# Mutating a minibinder against a VWA containing CoxE family protein

The target is a VWA containing CoxE family protein from Nitrospirota, possibly a single domain of it.

Target sequence: MAPIVPDQTDLESQLGTLLRSGRTAGFSSERFDQCLRLIAQIPSPASQKAWFDLFYEQWTEFARTSDCLQGPLKESFESRLARLRAQIDQQQGRE

Starting binder sequence: SEEAEEEIKALTRILRILNRLSIFFMRIRYAIRKAQRKISRSNLGKKEKRKKLAILKSFINIVDPILDFLEDLFEFVEEKKEKAAQ

A model of the two together, with the target as the first chain:
């Protein structure tokens, strides 16, 4: 009964649910955290980048229109996004 | 109980399809938005930019209602699944 590492289809299903609902409900800290953790686990680098780009687009649109997301919290989210982007770009062999 | 389980399985499959459709249109929307940003940052003349951006906006105006409809349908099916589980 050890936890099984989710396969990519399961990860993508969970991400789809989070991004679909985030389109109207926005991205709480919990939803943001969940999205990052799921994206980081995607084994295919091409799929990982595609999901990251879609999430980043949705999150930046939300952040641009949200007065609640400012200051150190916003900087923390942006730093985490930058780290994941760098990790994904390194896996893609980009220079 | 067995009838409820079969209904829950069918509704779960439908939710997966709706989720995939929603993501598909969100990716199309992302591609359109990306094209809009590229045109906005280009060195095209103001009249040509307005024309191209208006065309891309018309595509956004088609995609957004589709996404809204899929979201409503997802919530409806999700509610039916919750009721079947009671």
């Amino acid at each position: 009964m050890a936890p099984i590492v989710p396969d990519q289809t399961d990860l993508e299903s969970q991400l789809g649910t989070l991004l679909r609902s985030g389109r109207t409900a926005g991205f709480s800290s919990e939803r943001f955290d969940q999205c990052l953790r799921l994206i980081a686990q995607i084994p295919s680098p091409a799929s990982q980048k595609a999901w990251f780009d879609l999430f980043y687009e949705q999150w930046t649109e939300f952040a641009r229109t949200s007065d609640c997301l400012q200051g150190p919290l916003k900087e923390s989210f942006e730093s985490r996004l930058a780290r994941l982007r760098a990790q994904i770009d390194q896996q893609q062999g980009r220079e | 109980s067995e009838e409820a389980e079969e209904e829950i399985k069918a509704l779960t499959r439908i939710l997966r399809i709706l989720n995939r459709l929603s993501i598909f249109f969100m990716r199309i929307r992302y591609a359109i938005r990306k094209a809009q940003r590229k045109i906005s940052r280009s060195n095209l003349g103001k009249k040509e930019k307005r024309k191209k951006l208006a065309i891309l906006k018309s595509f956004i105006n088609i995609v957004d209602p589709i996404l809204d409809f899929l979201e409503d349908l997802f919530e409806f099916v999700e509610e039916k699944k919750e009721k079947a589980a009671q």

All structures and outcomes here are computed predictions, and none has been tested by experiment.

## Arg27 to Pro and Asp68 to Gln

Does mutating the binder's Arg27 to Pro and Asp68 to Gln make it a better binder?

Prediction: No, a far worse one than the reference, the best design so far, which here is the starting sequence. Arg27, in helix 1, hydrogen-bonds to the backbone of target Ala50 and rests against target Leu54. Asp68, in helix 2, forms a salt bridge with target Arg23. The variant has no reliable pose. Proline may disrupt the helix, and neutral glutamine cannot replace the charge pair.

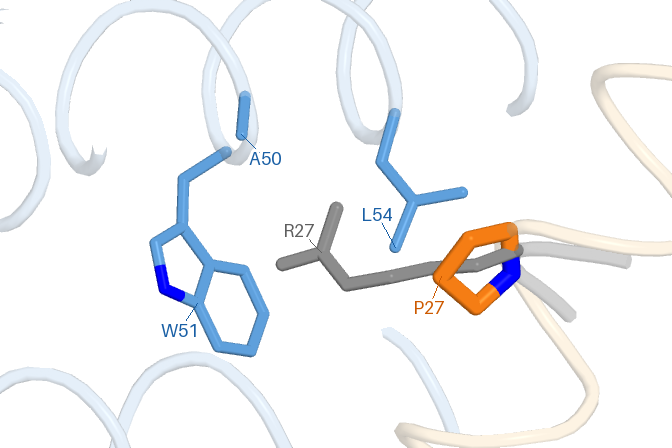
Arg27 to Pro, overlaid on the reference pose near target Ala50, Trp51 and Leu54, with the old side chain gray, the new one orange and target residues blue. Each close-up shows one of several predicted models, with close polar atoms joined by dashes; the discussion ignores those that don't recur across predictions.

## Arg27 to Lys and Glu71 to Thr

Could Arg27 to Lys with Glu71 to Thr cost the binder some of its grip?

Prediction: Yes, the grip loosens sharply. Lys27 keeps the positive charge but makes no lasting target contact. In helix 2, Glu71 lies against target Thr24, whereas Thr71 meets target Arg20. The binder shifts, and its Ser22 loses touch with Arg20. Charge alone may not replace arginine's broad tip, though either mutation could be responsible.

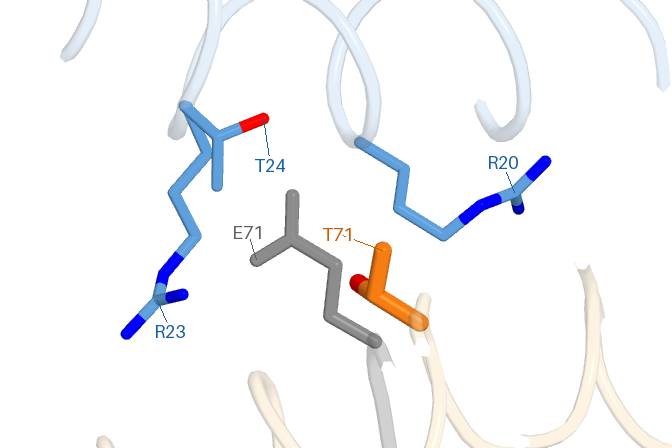
Glu71 to Thr, with target Arg20, Arg23 and Thr24.

## Met26 to Phe and Glu71 to Trp

Does binding get worse or better with Met26 to Phe and Glu71 to Trp?

Prediction: Much worse, most likely. Met26 in helix 1 fits against target Leu19 and Gln58, and Glu71 against target Thr24. With aromatic rings at both sites, no dependable binding mode emerges. The rings may be too bulky and rigid for spaces that suit flexible side chains.

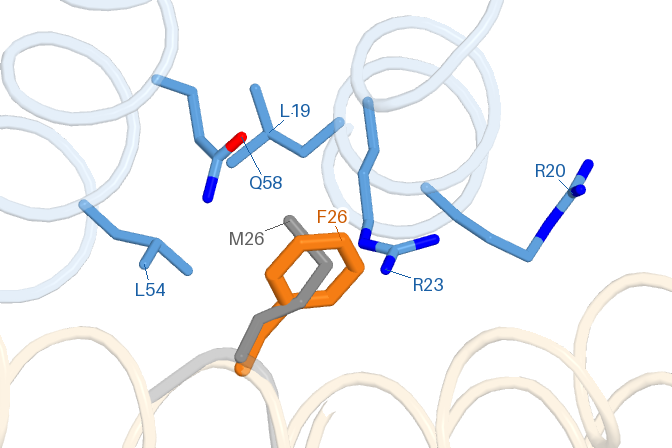
Met26 to Phe, overlaid on the reference pose near target Leu19, Arg20, Arg23, Leu54 and Gln58.

## Lys34 to Leu and Leu73 to Ile

Tighter or looser binding after Lys34 to Leu and Leu73 to Ile?

Prediction: Tighter. Neither position 34 in helix 1 nor position 73 in helix 2 touches the target consistently, before or after, so their contacts do not explain the gain. An effect on the binder's own packing is possible. Both mutations carry forward into the new reference.

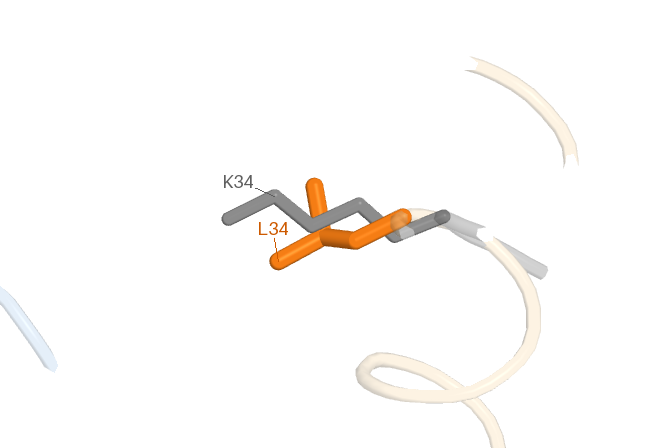
Lys34 to Leu, with no target residue close enough to be drawn.

## Glu71 to Lys and Phe74 to Tyr

Do Glu71 to Lys and Phe74 to Tyr make this a better binder?

Prediction: No, a much worse one. In the current reference, Glu71 forms a salt bridge with target Arg20 as well as touching Thr24, and Phe74 in helix 2 leans on the same arginine. The variant cannot be placed with confidence. Tyrosine adds only a hydroxyl, while lysine puts a positive charge beside the target's arginine, so repulsion is a plausible cause.

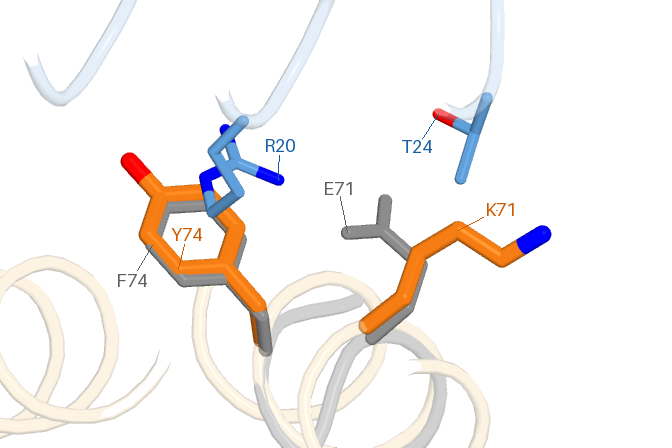
Glu71 to Lys and Phe74 to Tyr, overlaid on the reference pose near target Arg20 and Thr24.

## Ile23 to Asp and Arg27 to Val

Could Ile23 to Asp with Arg27 to Val weaken the binder's hold?

Prediction: Yes, severely. Ile23 in helix 1 nestles against target Gly16 and Trp51, and Arg27 lies along target Leu54. The variant finds no convincing pose. Aspartate probably pays a price for burying its charge on this nonpolar patch, and valine may be too short to reach Leu54.

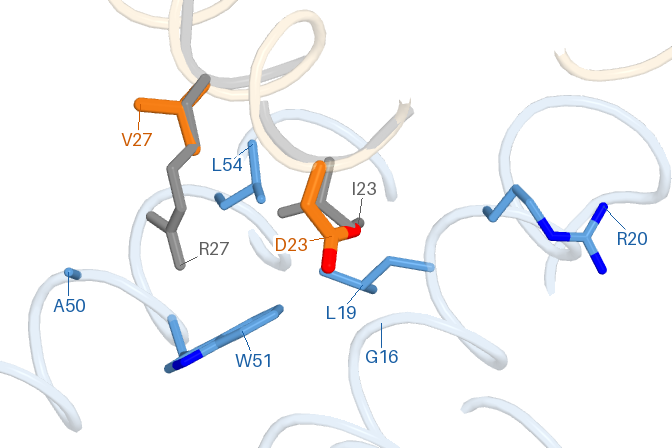
Ile23 to Asp and Arg27 to Val, overlaid on the reference pose near target Gly16, Leu19, Arg20, Ala50, Trp51 and Leu54.

## Met26 to Arg and Phe74 to Met

Is binding worse or better with the variant carrying Met26 to Arg and Phe74 to Met?

Prediction: Far worse, most likely. Met26 touches target Leu19, Arg23 and Gln58 in the reference, and Phe74 covers target Arg20. The variant's placement is uncertain. Arg26 would bring a positive charge next to the target's Arg23, and Met74 lacks the flat ring that can stack against an arginine.

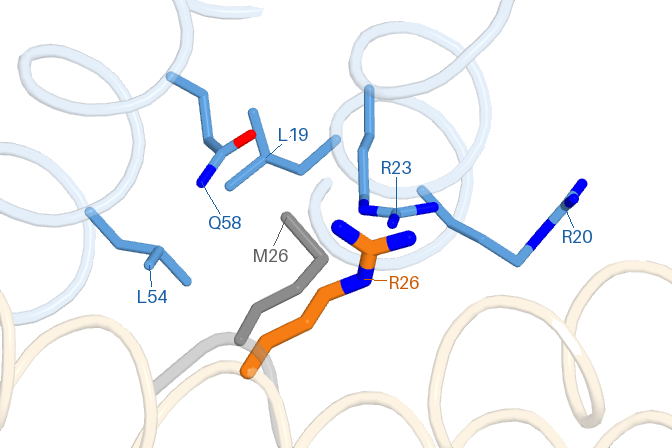
Met26 to Arg, overlaid on the reference pose near target Leu19, Arg20, Arg23, Leu54 and Gln58.

## Arg33 to Phe and Asp68 to Tyr

Tighter or looser after Arg33 to Phe and Asp68 to Tyr?

Prediction: Much looser. Arg33 in helix 1 forms a salt bridge with target Glu57, and Asp68 forms one with target Arg23. Uncharged rings can supply neither, which may be why the variant has no trustworthy pose.

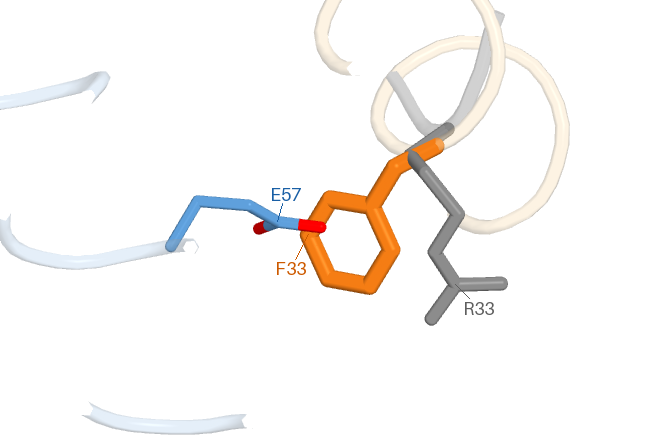
Arg33 to Phe, overlaid on the reference pose near target Glu57.

## Glu71 to Asp and Phe74 to Tyr

Do Glu71 to Asp and Phe74 to Tyr improve the binder?

Prediction: Yes, they do. Glu71 pairs with target Arg20, but the shorter Asp71 pairs with both Arg20 and Arg23 while still touching Thr24. Tyr74 rests on Arg20 as phenylalanine does. Elsewhere, the binder's Asn19 switches its hydrogen bond from target Arg20 to Thr17, and its Ser22 leaves Arg20.

This variant differs from the earlier Lys71 variant only at position 71, so aspartate is clearly favored over lysine there, probably for its charge. Whether Tyr74 itself helps remains open. Both mutations join the reference.

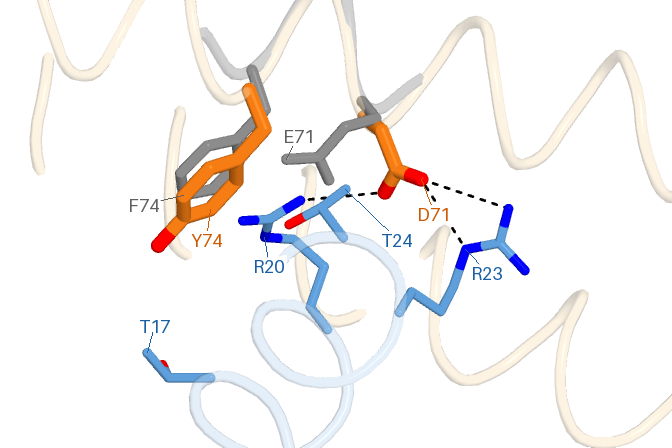
Glu71 to Asp and Phe74 to Tyr, with target Thr17, Arg20, Arg23 and Thr24.

## Asn19 to Leu and Tyr74 to Gln

Could Asn19 to Leu with Tyr74 to Gln cost the binder some grip?

Prediction: Yes, a great deal, and the binder adopts a different pose. Position 19, in helix 1, trades its hydrogen bond to target Thr17 for nonpolar contacts with the target's Leu19, Trp51 and Leu54. Gln74 still touches target Arg20 and hydrogen-bonds to the backbone of target Gly16. These new contacts apparently do not make up for the original arrangement.

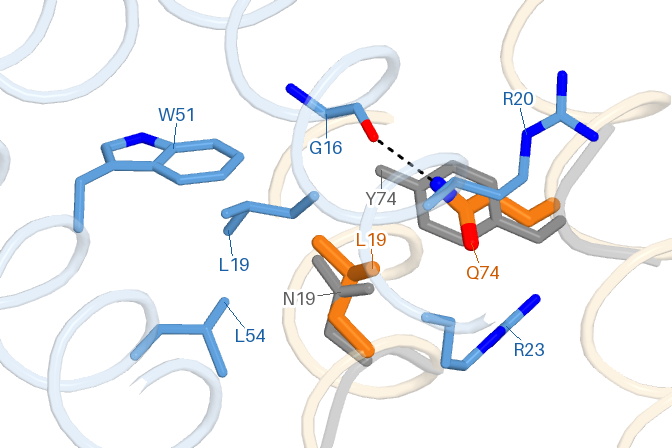
Asn19 to Leu and Tyr74 to Gln, with the old binder overlaid on the new pose near target Gly16, Leu19, Arg20, Arg23, Trp51 and Leu54.

## Leu67 to Tyr and Asp68 to Trp

Does binding get worse or better with Leu67 to Tyr and Asp68 to Trp?

Prediction: Much worse, most likely. These helix 2 neighbors both engage target Arg23, Leu67 through packing and Asp68 through a salt bridge. The variant yields no credible pose. Two large rings may crowd the arginine while removing one of its charge partners.

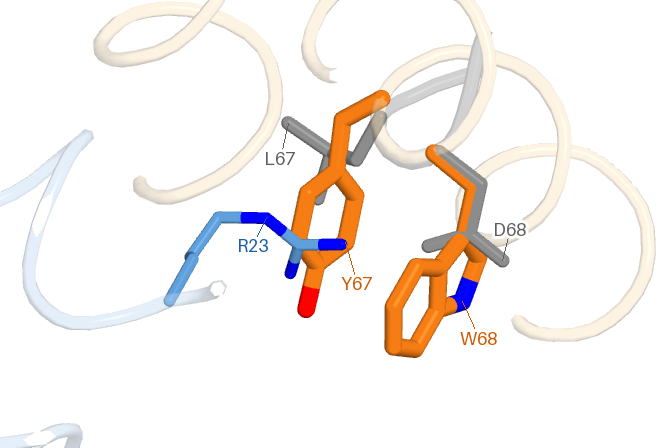
Leu67 to Tyr and Asp68 to Trp, overlaid on the reference pose near target Arg23.

## Asn19 to Glu

Tighter or looser binding after Asn19 to Glu?

Prediction: Tighter. Asn19 hydrogen-bonds to target Thr17. Glu19 keeps that link, adds one to the backbone of Thr17, and fits against target Gly16 and Thr17. Its longer reach and hydrogen-bond-accepting carboxylate seem to suit the site, even though the binder's Met26 loses contact with target Gln58. This lone mutation earns the credit and enters the reference.

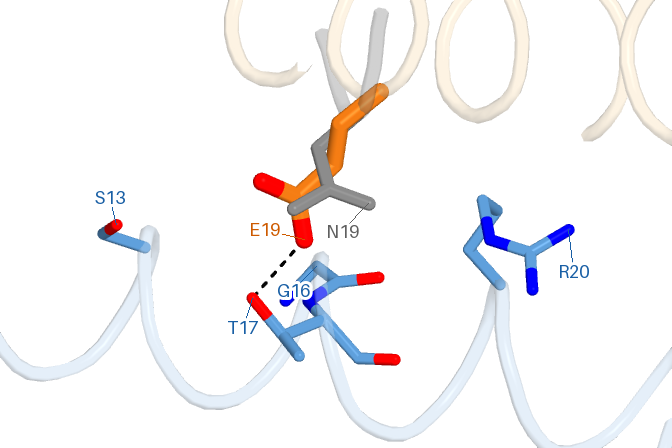
Asn19 to Glu, with target Ser13, Gly16, Thr17 and Arg20.

## Tyr30 to Val and Arg33 to Lys

Do Tyr30 to Val and Arg33 to Lys make a better binder?

Prediction: No, a worse one. Tyr30 in helix 1 lies across target Asp53 and Glu57, whereas Val30 meets target Trp51. Lys33 lacks arginine's salt bridge to Glu57 and only grazes target Ala50. As the binder shifts, Ile23 loses target Trp51, Arg27 loses target Leu54, and Met26 exchanges target Arg23 for Arg20 and Leu54. Ser22 regains target Arg20. The original pair may help hold helix 1 in position.

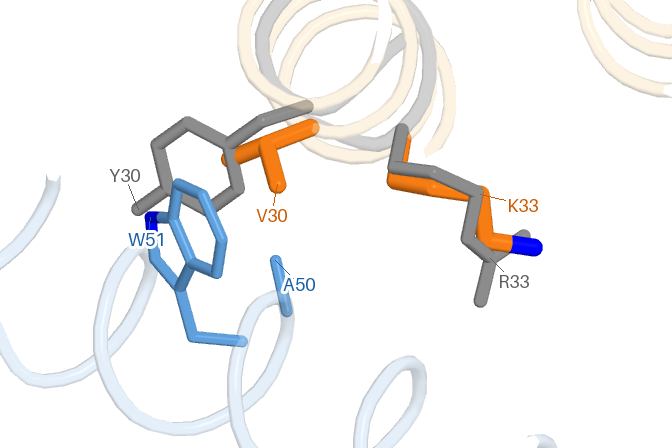
Tyr30 to Val and Arg33 to Lys, with the old binder overlaid on the new pose near target Ala50 and Trp51.

## Tyr30 to Val and Glu78 to Asn

Could Tyr30 to Val with Glu78 to Asn loosen the binder's grip?

Prediction: Yes, the grip loosens. Val30 again leaves target Asp53 and Glu57 for Trp51, while position 78 in helix 2 has no persistent target contact in either form. The binder's Met26 picks up target Leu54, but its Arg29 loses a salt bridge with target Glu61. Both Val30 variants fall behind, which casts suspicion on losing the tyrosine, although that mutation is never tested alone.

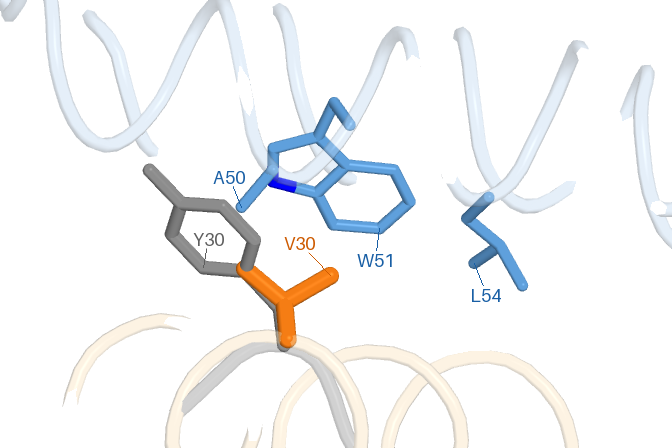
Tyr30 to Val, with the old binder overlaid on the new pose near target Ala50, Trp51 and Leu54.

## Tyr74 to Asp

Is binding worse or better with the Tyr74 to Asp variant?

Prediction: Far worse, most likely. Like tyrosine, Asp74 touches target Arg20, and it adds a salt bridge. The binder's Ser22 and Met26 also regain target Arg20 and Gln58, respectively. These gains do not explain the decline. An aromatic face may be worth more here than another charge, since the binder's Asp71 already pairs with Arg20.

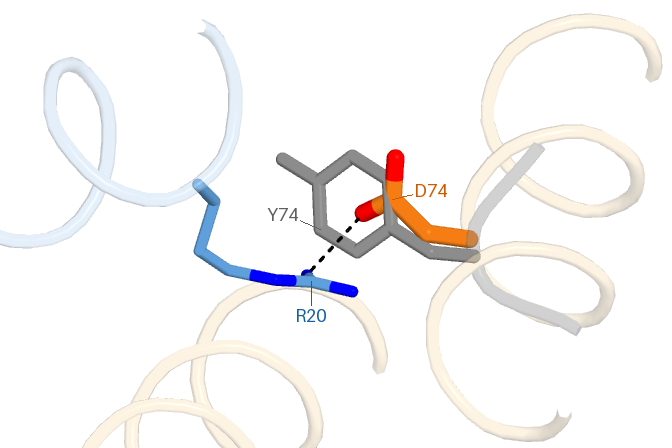
Tyr74 to Asp, with target Arg20.

## Glu19 to Arg

Tighter or looser after Glu19 to Arg?

Prediction: Much looser. Glu19 sits against target Gly16 and Thr17 and hydrogen-bonds to the latter, but with arginine the binder has no well-defined pose. Arginine is larger and donates hydrogen bonds rather than accepting them, and nearby target Arg20 may repel it.

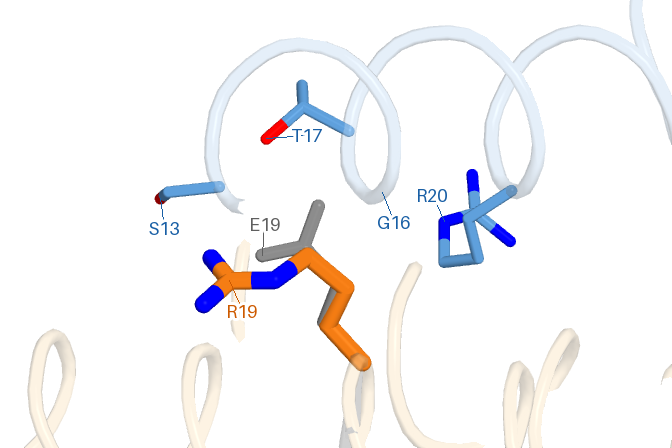
Glu19 to Arg, overlaid on the reference pose near target Ser13, Gly16, Thr17 and Arg20.

## What this target wants from a binder

The best design carries Asn19 to Glu, Lys34 to Leu, Glu71 to Asp, Leu73 to Ile and Phe74 to Tyr. It is predicted to bind far better than the starting design, with a confidently modelled interface.

Final binder sequence: SEEAEEEIKALTRILRILERLSIFFMRIRYAIRLAQRKISRSNLGKKEKRKKLAILKSFINIVDPILDFLDDIYEFVEEKKEKAAQ

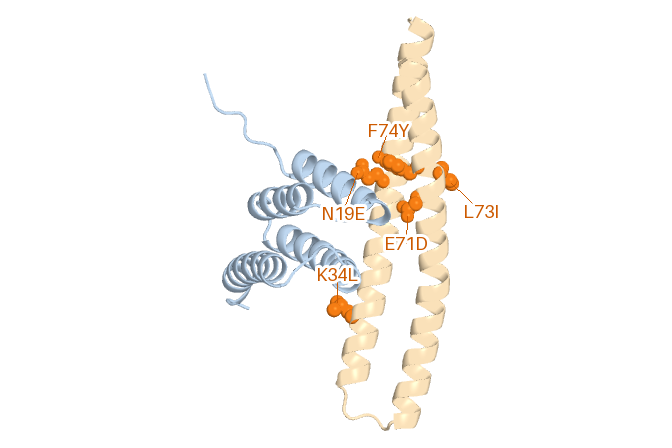
The final complex, with the target pale blue, the binder pale orange and side chains that differ from the start as orange spheres.

On helix 1, the predictions favor glutamate at position 19 to hydrogen-bond with target Thr17. Nonpolar Ile23 covers target Gly16 and Trp51, flexible Met26 meets target Leu19 and Arg23, and long Arg27 reaches target Leu54. Aromatic Tyr30 lies over target Asp53 and Glu57. That acidic region is also met by positive charges, with Arg33 and Arg37 pairing with target Glu57 and Arg29 with target Glu61.

On helix 2, the predictions favor short acids at positions 68 and 71 facing the target's arginines, leucine at 67 against target Arg23, and an aromatic ring at 74 against target Arg20.

They disfavor positive charges at binder positions 19, 26 and 71, an acid at 23 or 74, proline in helix 1, large rings in place of salt bridges or Met26, and smaller side chains at 27, 30 and 33. Most of these warnings rest on paired mutations, so they are less certain than those against Arg19 and Asp74, each of which is tested alone.